User: Which surface of the target does this antibody Fv cover? The target is a DUF7683 domain-containing protein from Burkholderiaceae.

Target sequence: MSLHPVQRFISRFEKGNEFSLFEIPFVINPSLDELQDICGFERDDLMYEEVELDDEKLKKLRKFVASDFDADGYVYYLSCVDATD

Starting Fv: VH: QVQLVESGGGVVRPGRSLRLSCAASGFTFRNSSMNWVRQAPGKGLEWVAYIRYIGRRKYYRDSVKGRFTISRDDSKNTLYLQMNSLRTEDTAVYYCARIEKFRISEGLYHDALAVWGLGTTVTVSS VL: DIVMTQSPLSLSVTPGEPASISCRSSQSLVDLDGNNQLDWYLQKPGHSPQLLIYLASNRFSGVPDRFSGSGSGTEYTLKISRVEAEDVGVYYCMQTNRIPPTFGQGTKLEIK

Model: It covers several strands and their adjoining loops, where acidic residues such as Glu14, Glu18 and Glu50 lie among hydrophobic ones such as Phe19, Leu21 and Phe22. All structures here are modelled, and their effects on binding are computed rather than measured. Numbering is sequential along each chain. Binder residues carry VH or VL, and unlabelled ones are the target's.

User: What happens with VH Tyr109 to Leu and VL Arg98 to Ser?

Model: VH Tyr109 in CDR-H3 pairs backbones with Leu21 and rests against Glu23, while VL Arg98 in CDR-L3 forms a salt bridge with Glu14. Computed binding goes down, so the starting design remains the baseline. The leucine's backbone bonds to Glu23 instead, and the serine loses the salt bridge. Either change could be responsible.

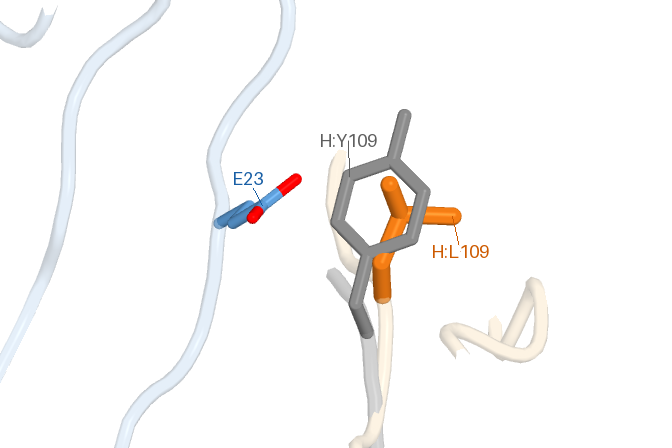
VH Tyr109 to Leu near Glu23, with the old binder overlaid on the new pose, the old side chain gray, the new orange and the target blue. Only one of the repeated predictions is pictured each time, with dashes for its possible hydrogen bonds; the description keeps to bonds found in a majority of the models.

User: And VH Ser33 to Asn with VL Phe60 to Tyr?

Model: These residues, in CDR-H1 and CDR-L2, have no stable contact with the target. Computed binding goes up, making this variant the baseline. Neither replacement engages the target, but VH Tyr53 gains a hydrogen bond to Glu50, so the benefit may be indirect.

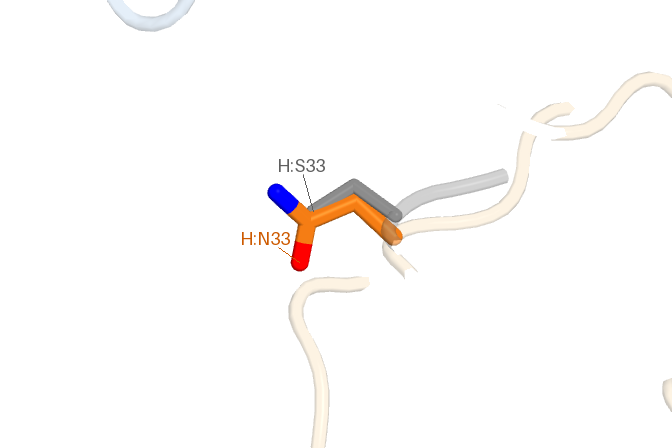
VH Ser33 to Asn, with no target residue near enough to show.

User: What about VH Arg57 to Gln and VL Asn97 to Thr?

Model: VH Arg57 in CDR-H2 pairs with the charges of Glu18 and Glu50 and lies against Tyr77, hydrogen-bonding to it. VL Asn97 hydrogen-bonds to Asn17. Computed binding goes down sharply. Both replacements only graze the target, and neutral glutamine probably suits this acidic patch less well.

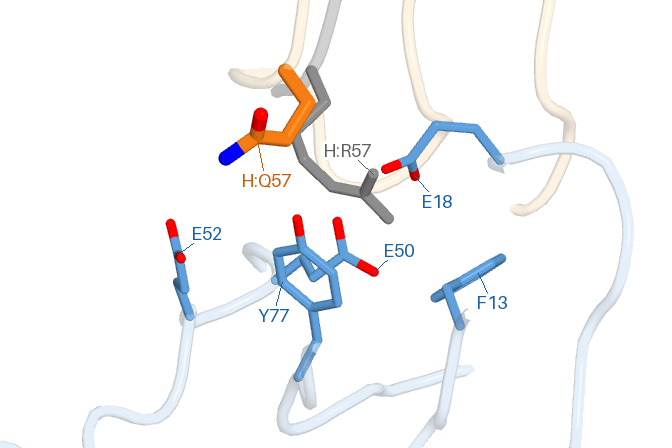
VH Arg57 to Gln beside Glu18, Glu50 and Tyr77.

User: Suppose VH Tyr50 and VH Tyr109 both go to Asn?

Model: The first ring rests on Glu18, the second on Glu23. This variant sends computed binding far down. VH Asn109 keeps the backbone bond to Leu21, but both ring contacts vanish, suggesting that asparagine is too small to replace them.

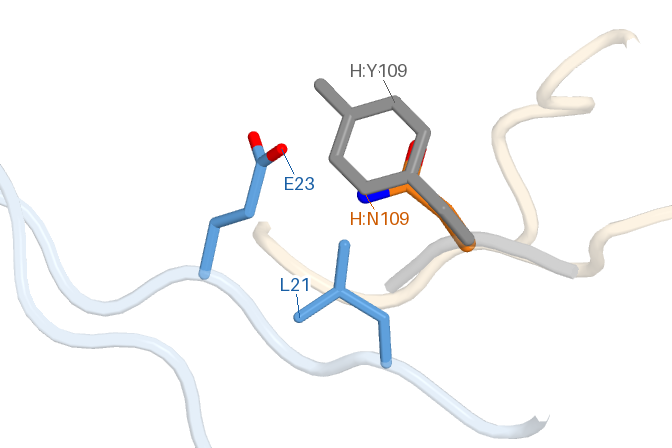
VH Tyr109 to Asn beside Leu21 and Glu23.

User: How do VH Ile54 to Leu and VL Asp31 to Asn fare?

Model: VH Ile54 in CDR-H2 touches Tyr48 and Glu49. VL Asp31 in CDR-L1 hydrogen-bonds to Ser20 and sits near Glu14, another negative charge. Computed binding goes up, and both substitutions join the baseline. The leucine meets Phe9, while the asparagine only brushes Glu14. Reduced repulsion may help, though the pair's effects cannot be separated.

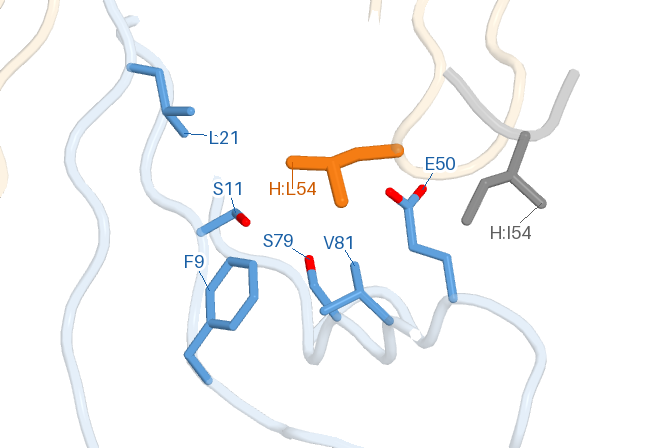
VH Ile54 to Leu near Phe9, Glu50 and Val81, with the old binder overlaid on the new pose.

User: What of VH Arg57 to Ile with VH Gly107 to Tyr?

Model: VH Arg57 now contacts Glu50 and Tyr77, and VH Gly107 in CDR-H3 pairs backbones with Glu23. Computed binding holds about level, and the baseline stays. The isoleucine keeps only Tyr77, while the tyrosine adds contact with Phe22 and Pro25, so a gain may offset a loss.

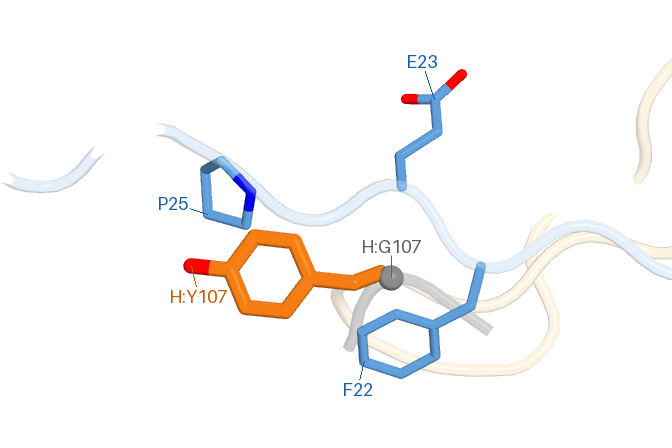
VH Gly107 to Tyr beside Phe22, Glu23 and Pro25.

User: And VH Arg57 to Phe with VH Tyr59 to Lys?

Model: Alongside the arginine's hold on Glu50 and Tyr77, VH Tyr59 lies against Glu18 and hydrogen-bonds to it. Computed binding goes down steeply. The phenylalanine settles on Glu18, which the lysine hardly reaches. A positive charge placed nearby apparently cannot replace the original contacts.

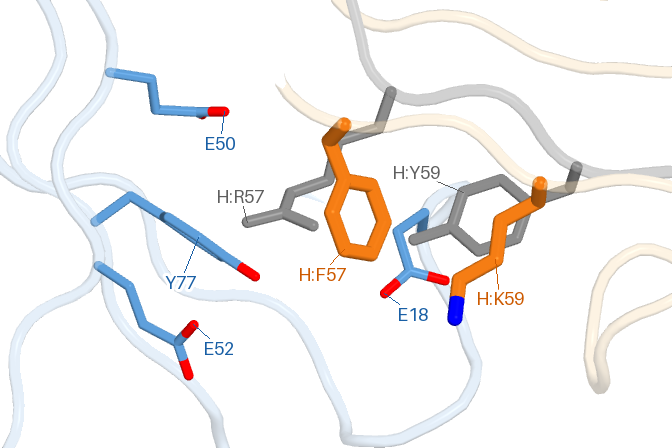
VH Arg57 to Phe and VH Tyr59 to Lys near Glu18, Glu50 and Tyr77.

User: What follows from VH Arg52 to Asp and VL Asn97 to Ser?

Model: VH Arg52 in CDR-H2 touches Phe13 and forms salt bridges with Glu18 and Glu50, while VL Asn97 bonds to Asn17. Computed binding is essentially unchanged, and neither is kept. The serine retains a backbone bond to Asn17, but the aspartate faces Glu50's like charge. The contacts do not readily explain this tolerance.

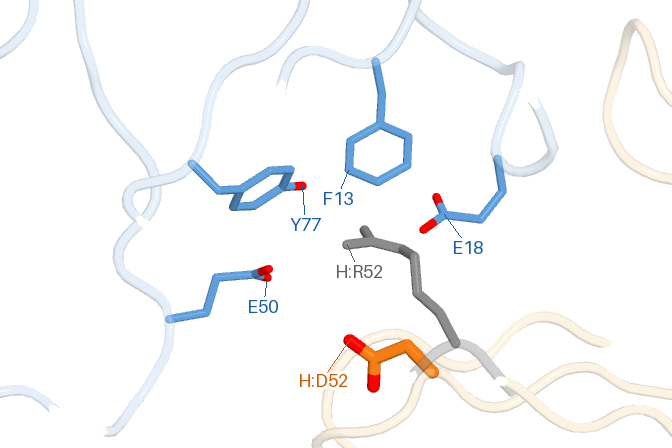
VH Arg52 to Asp among Phe13, Glu18, Glu50 and Tyr77.

User: How about VH Arg57 to Trp and VL Arg98 to Thr?

Model: These arginines pair with Glu50 and Glu14, respectively. Computed binding goes down by a wide margin. The tryptophan hydrogen-bonds to Glu50 and covers Glu52 and Tyr77, while the threonine skims Gly16. Added bulk seemingly fails to make up for the two lost charges.

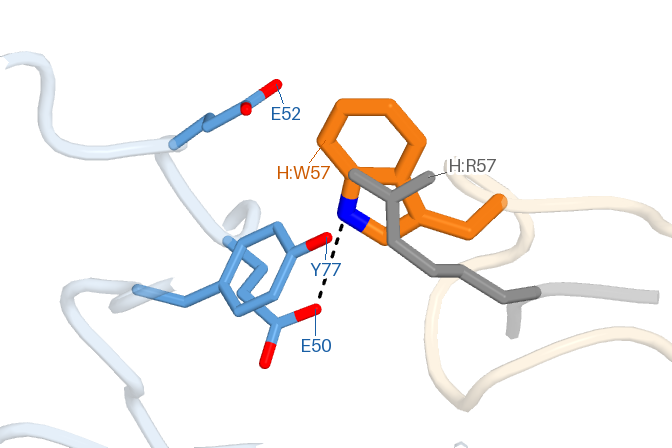
VH Arg57 to Trp beside Glu50, Glu52 and Tyr77.

User: And VH Arg30 to Asn with VL Arg98 to Trp?

Model: VH Arg30 in CDR-H1 forms a salt bridge with Asp85, as VL Arg98 does with Glu14. Here computed binding goes down. The replacements merely brush Asp82 and Gly16, again suggesting a cost to removing positive charge.

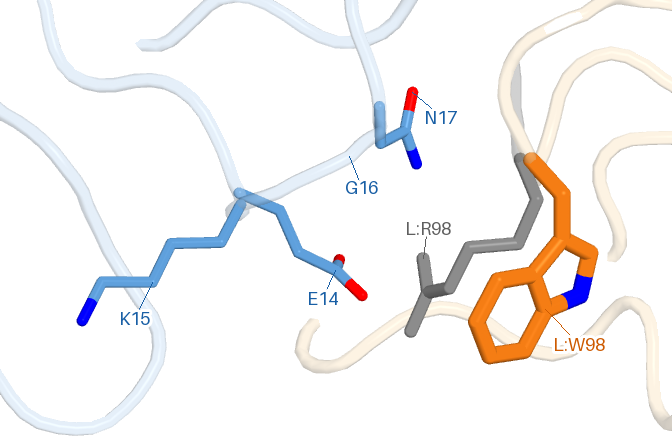
VL Arg98 to Trp near Glu14, Gly16 and Asn17.

User: What do VH Asn35 to Glu and VL Asp33 to Thr do?

Model: VH Asn35 grazes Phe19, while VL Asp33 in CDR-L1 pairs with Arg12 and hydrogen-bonds to Tyr74. The substitutions bring computed binding down. The glutamate still only grazes Phe19, and the threonine loses both bonds. Losing the Arg12 pairing may matter, as may adding acid against an acidic target.

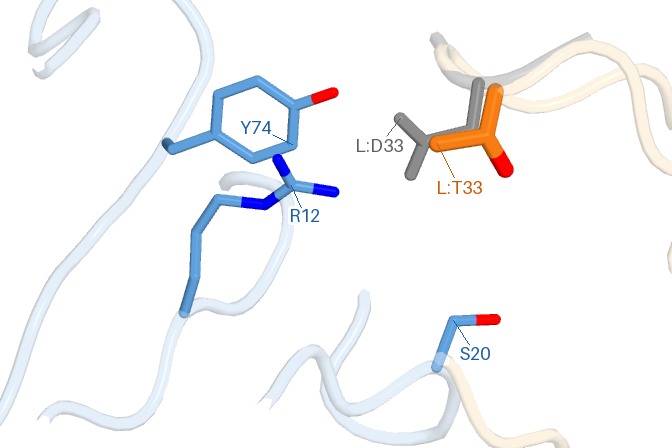
VL Asp33 to Thr beside Arg12, Ser20 and Tyr74.

User: What about VH Gly55 to Tyr and VH Arg57 to Gly?

Model: VH Gly55 lightly touches Glu50, the arginine's salt-bridge partner. Computed binding goes down. Neither new residue holds a contact, so the cost plausibly comes from leaving Glu50 and Tyr77, or from altering the loop's flexibility.

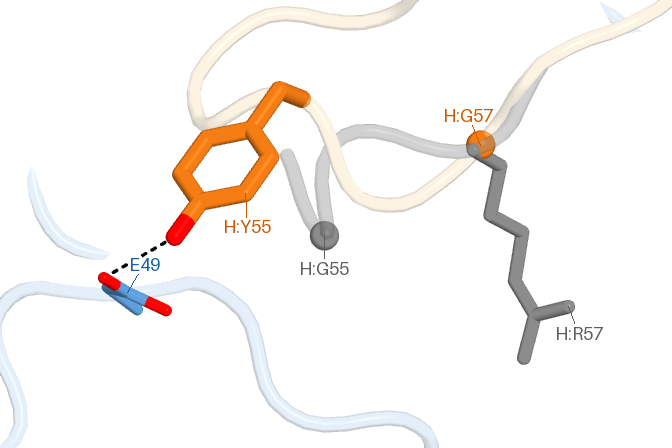
VH Gly55 to Tyr and VH Arg57 to Gly near Glu49, with the old binder overlaid on the new pose.

User: And VH Ser105 to Glu with VH Asp111 to Leu?

Model: Both lie in CDR-H3. VH Ser105 has no lasting contact, while VH Asp111 rests on Phe19 and pairs with its backbone. Computed binding goes up, and this variant becomes the baseline. The leucine keeps those contacts and adds Leu21, whereas the glutamate stays free. A better hydrophobic fit is plausible, although neither substitution is tested alone.

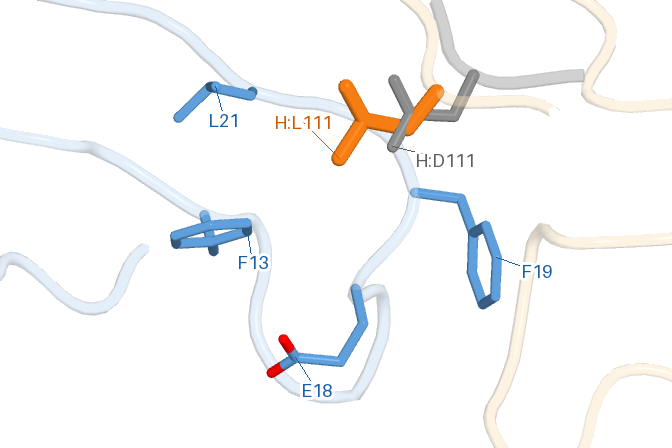
VH Asp111 to Leu among Phe13, Phe19 and Leu21.

User: What happens with VH Leu54 to Gly and VL Asn31 to Asp?

Model: VH Leu54 now only skims Glu49, Glu50 and Cys80, and VL Asn31 hydrogen-bonds to Ser20. Computed binding barely moves, leaving the baseline in place. The glycine loses contact, and the aspartate keeps Ser20 while restoring the like charge near Glu14. That repulsion therefore seems minor here, or is offset.

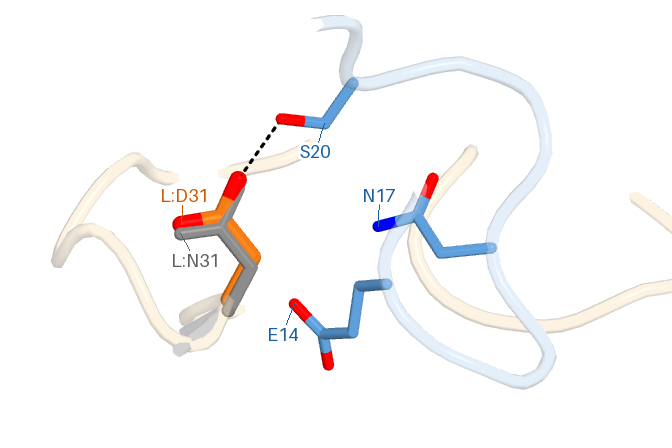
VL Asn31 to Asp near Glu14, Asn17 and Ser20.

User: How about VH Leu54 to Lys and VL Pro101 to Val?

Model: The leucine makes only glancing contacts, while VL Pro101 in CDR-L3 sits against Phe19. Computed binding stays about the same, so neither carries forward. The lysine is similarly loose, and the valine still meets Phe19, probably serving as another small nonpolar surface.

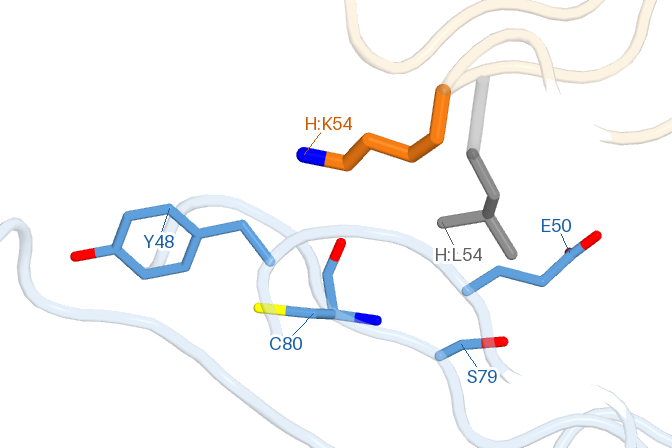
VH Leu54 to Lys near Tyr48, Glu50 and Cys80.

User: And VH Leu54 to Gly with VH Leu111 to His?

Model: VH Leu54 is loosely engaged, whereas VH Leu111 lies against Phe19 and Leu21. Computed binding goes down. The glycine makes no contact, and the histidine keeps both partners. Since this glycine is tolerated in another variant, the more polar histidine is the likelier cause.

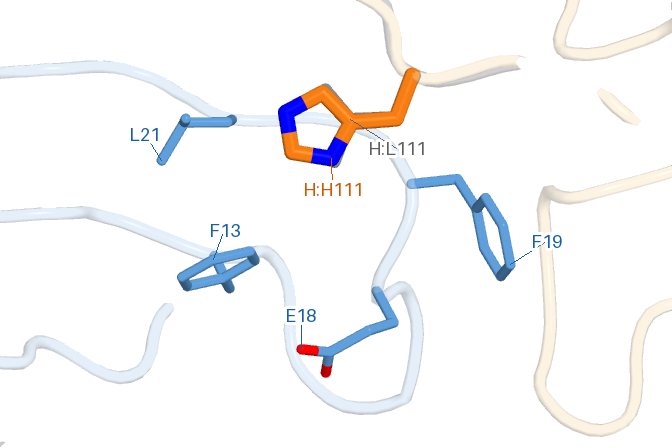
VH Leu111 to His among Phe13, Phe19 and Leu21.

User: What of VH Asn35 to Asp and VH Tyr109 to Val?

Model: VH Asn35 brushes Phe19, and VH Tyr109 contacts Glu23 and the Leu21 backbone. With this pair, computed binding goes down. Those contacts survive, and the valine even adds packing against Leu21, so the contacts leave the drop unexplained.

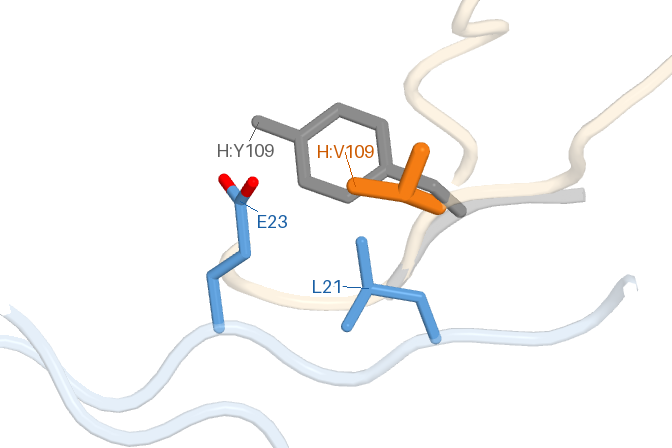
VH Tyr109 to Val beside Leu21 and Glu23.

User: And VH Leu54 to Gly with VH Leu108 to Gln?

Model: VH Leu54 skims the Glu50 area, and VH Leu108 in CDR-H3 leans on Phe22. Computed binding is about even, and the baseline stands. The glycine makes no contact, while the glutamine still meets Phe22, suggesting that this spot accepts some polarity.

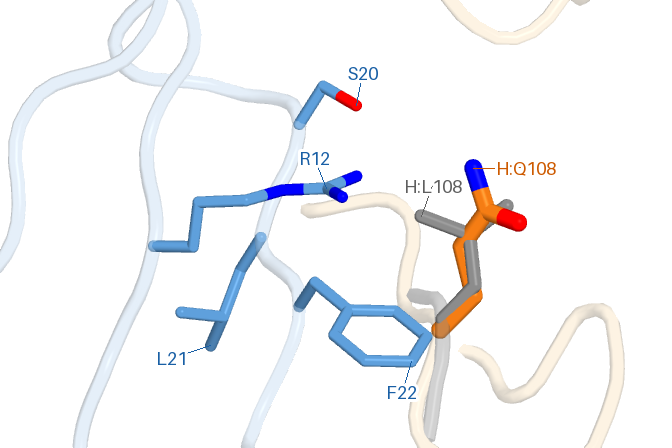
VH Leu108 to Gln near Arg12, Leu21 and Phe22.

User: Which design is best overall?

Model: It carries VH Ser33 to Asn, VH Ile54 to Leu, VH Ser105 to Glu, VH Asp111 to Leu, VL Asp31 to Asn and VL Phe60 to Tyr. Its computed binding is far above the start's, and its interface is confidently predicted.

Final Fv: VH: QVQLVESGGGVVRPGRSLRLSCAASGFTFRNSNMNWVRQAPGKGLEWVAYIRYLGRRKYYRDSVKGRFTISRDDSKNTLYLQMNSLRTEDTAVYYCARIEKFRIEEGLYHLALAVWGLGTTVTVSS VL: DIVMTQSPLSLSVTPGEPASISCRSSQSLVNLDGNNQLDWYLQKPGHSPQLLIYLASNRYSGVPDRFSGSGSGTEYTLKISRVEAEDVGVYYCMQTNRIPPTFGQGTKLEIK

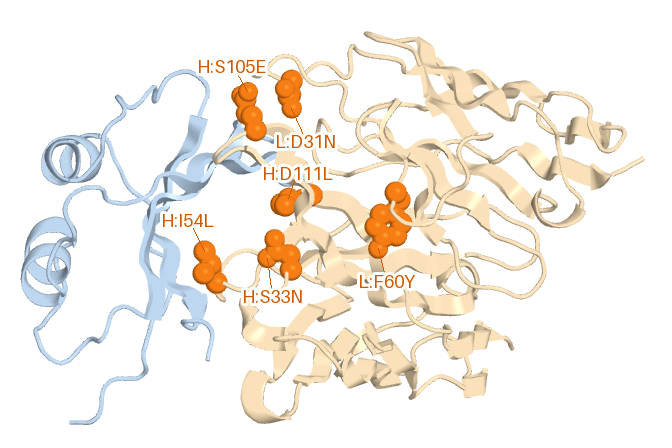
The whole final complex, with the target pale blue, the binder pale orange and the changed side chains as orange spheres.

User: What does this target want from a binder?

Model: The predictions favor a CDR-H3 that pairs backbones with Phe19, Leu21 and Glu23, with tyrosine at VH 109 and hydrophobic leucine at VH 111. Around Phe19 they favor nonpolar surfaces such as VH Ile99 and VL Pro101, with the rings of VH Tyr50 and VH Tyr59 against Glu18.

They also favor matching charges: arginine at VH 57 by Glu50 and Tyr77, and aspartate at VL 33 opposite Arg12. Every variant replacing VL Arg98 lowers computed binding, although its Glu14 salt bridge is not among the final contacts. VH 54 and VH 108 appear more permissive.

The predictions disfavor shrinking those tyrosines, trading the VH 57 or VL 98 arginines for aromatic bulk, and placing acids at VH 35 or polar residues at VH 111. Because every substitution comes paired with another, each preference remains an inference.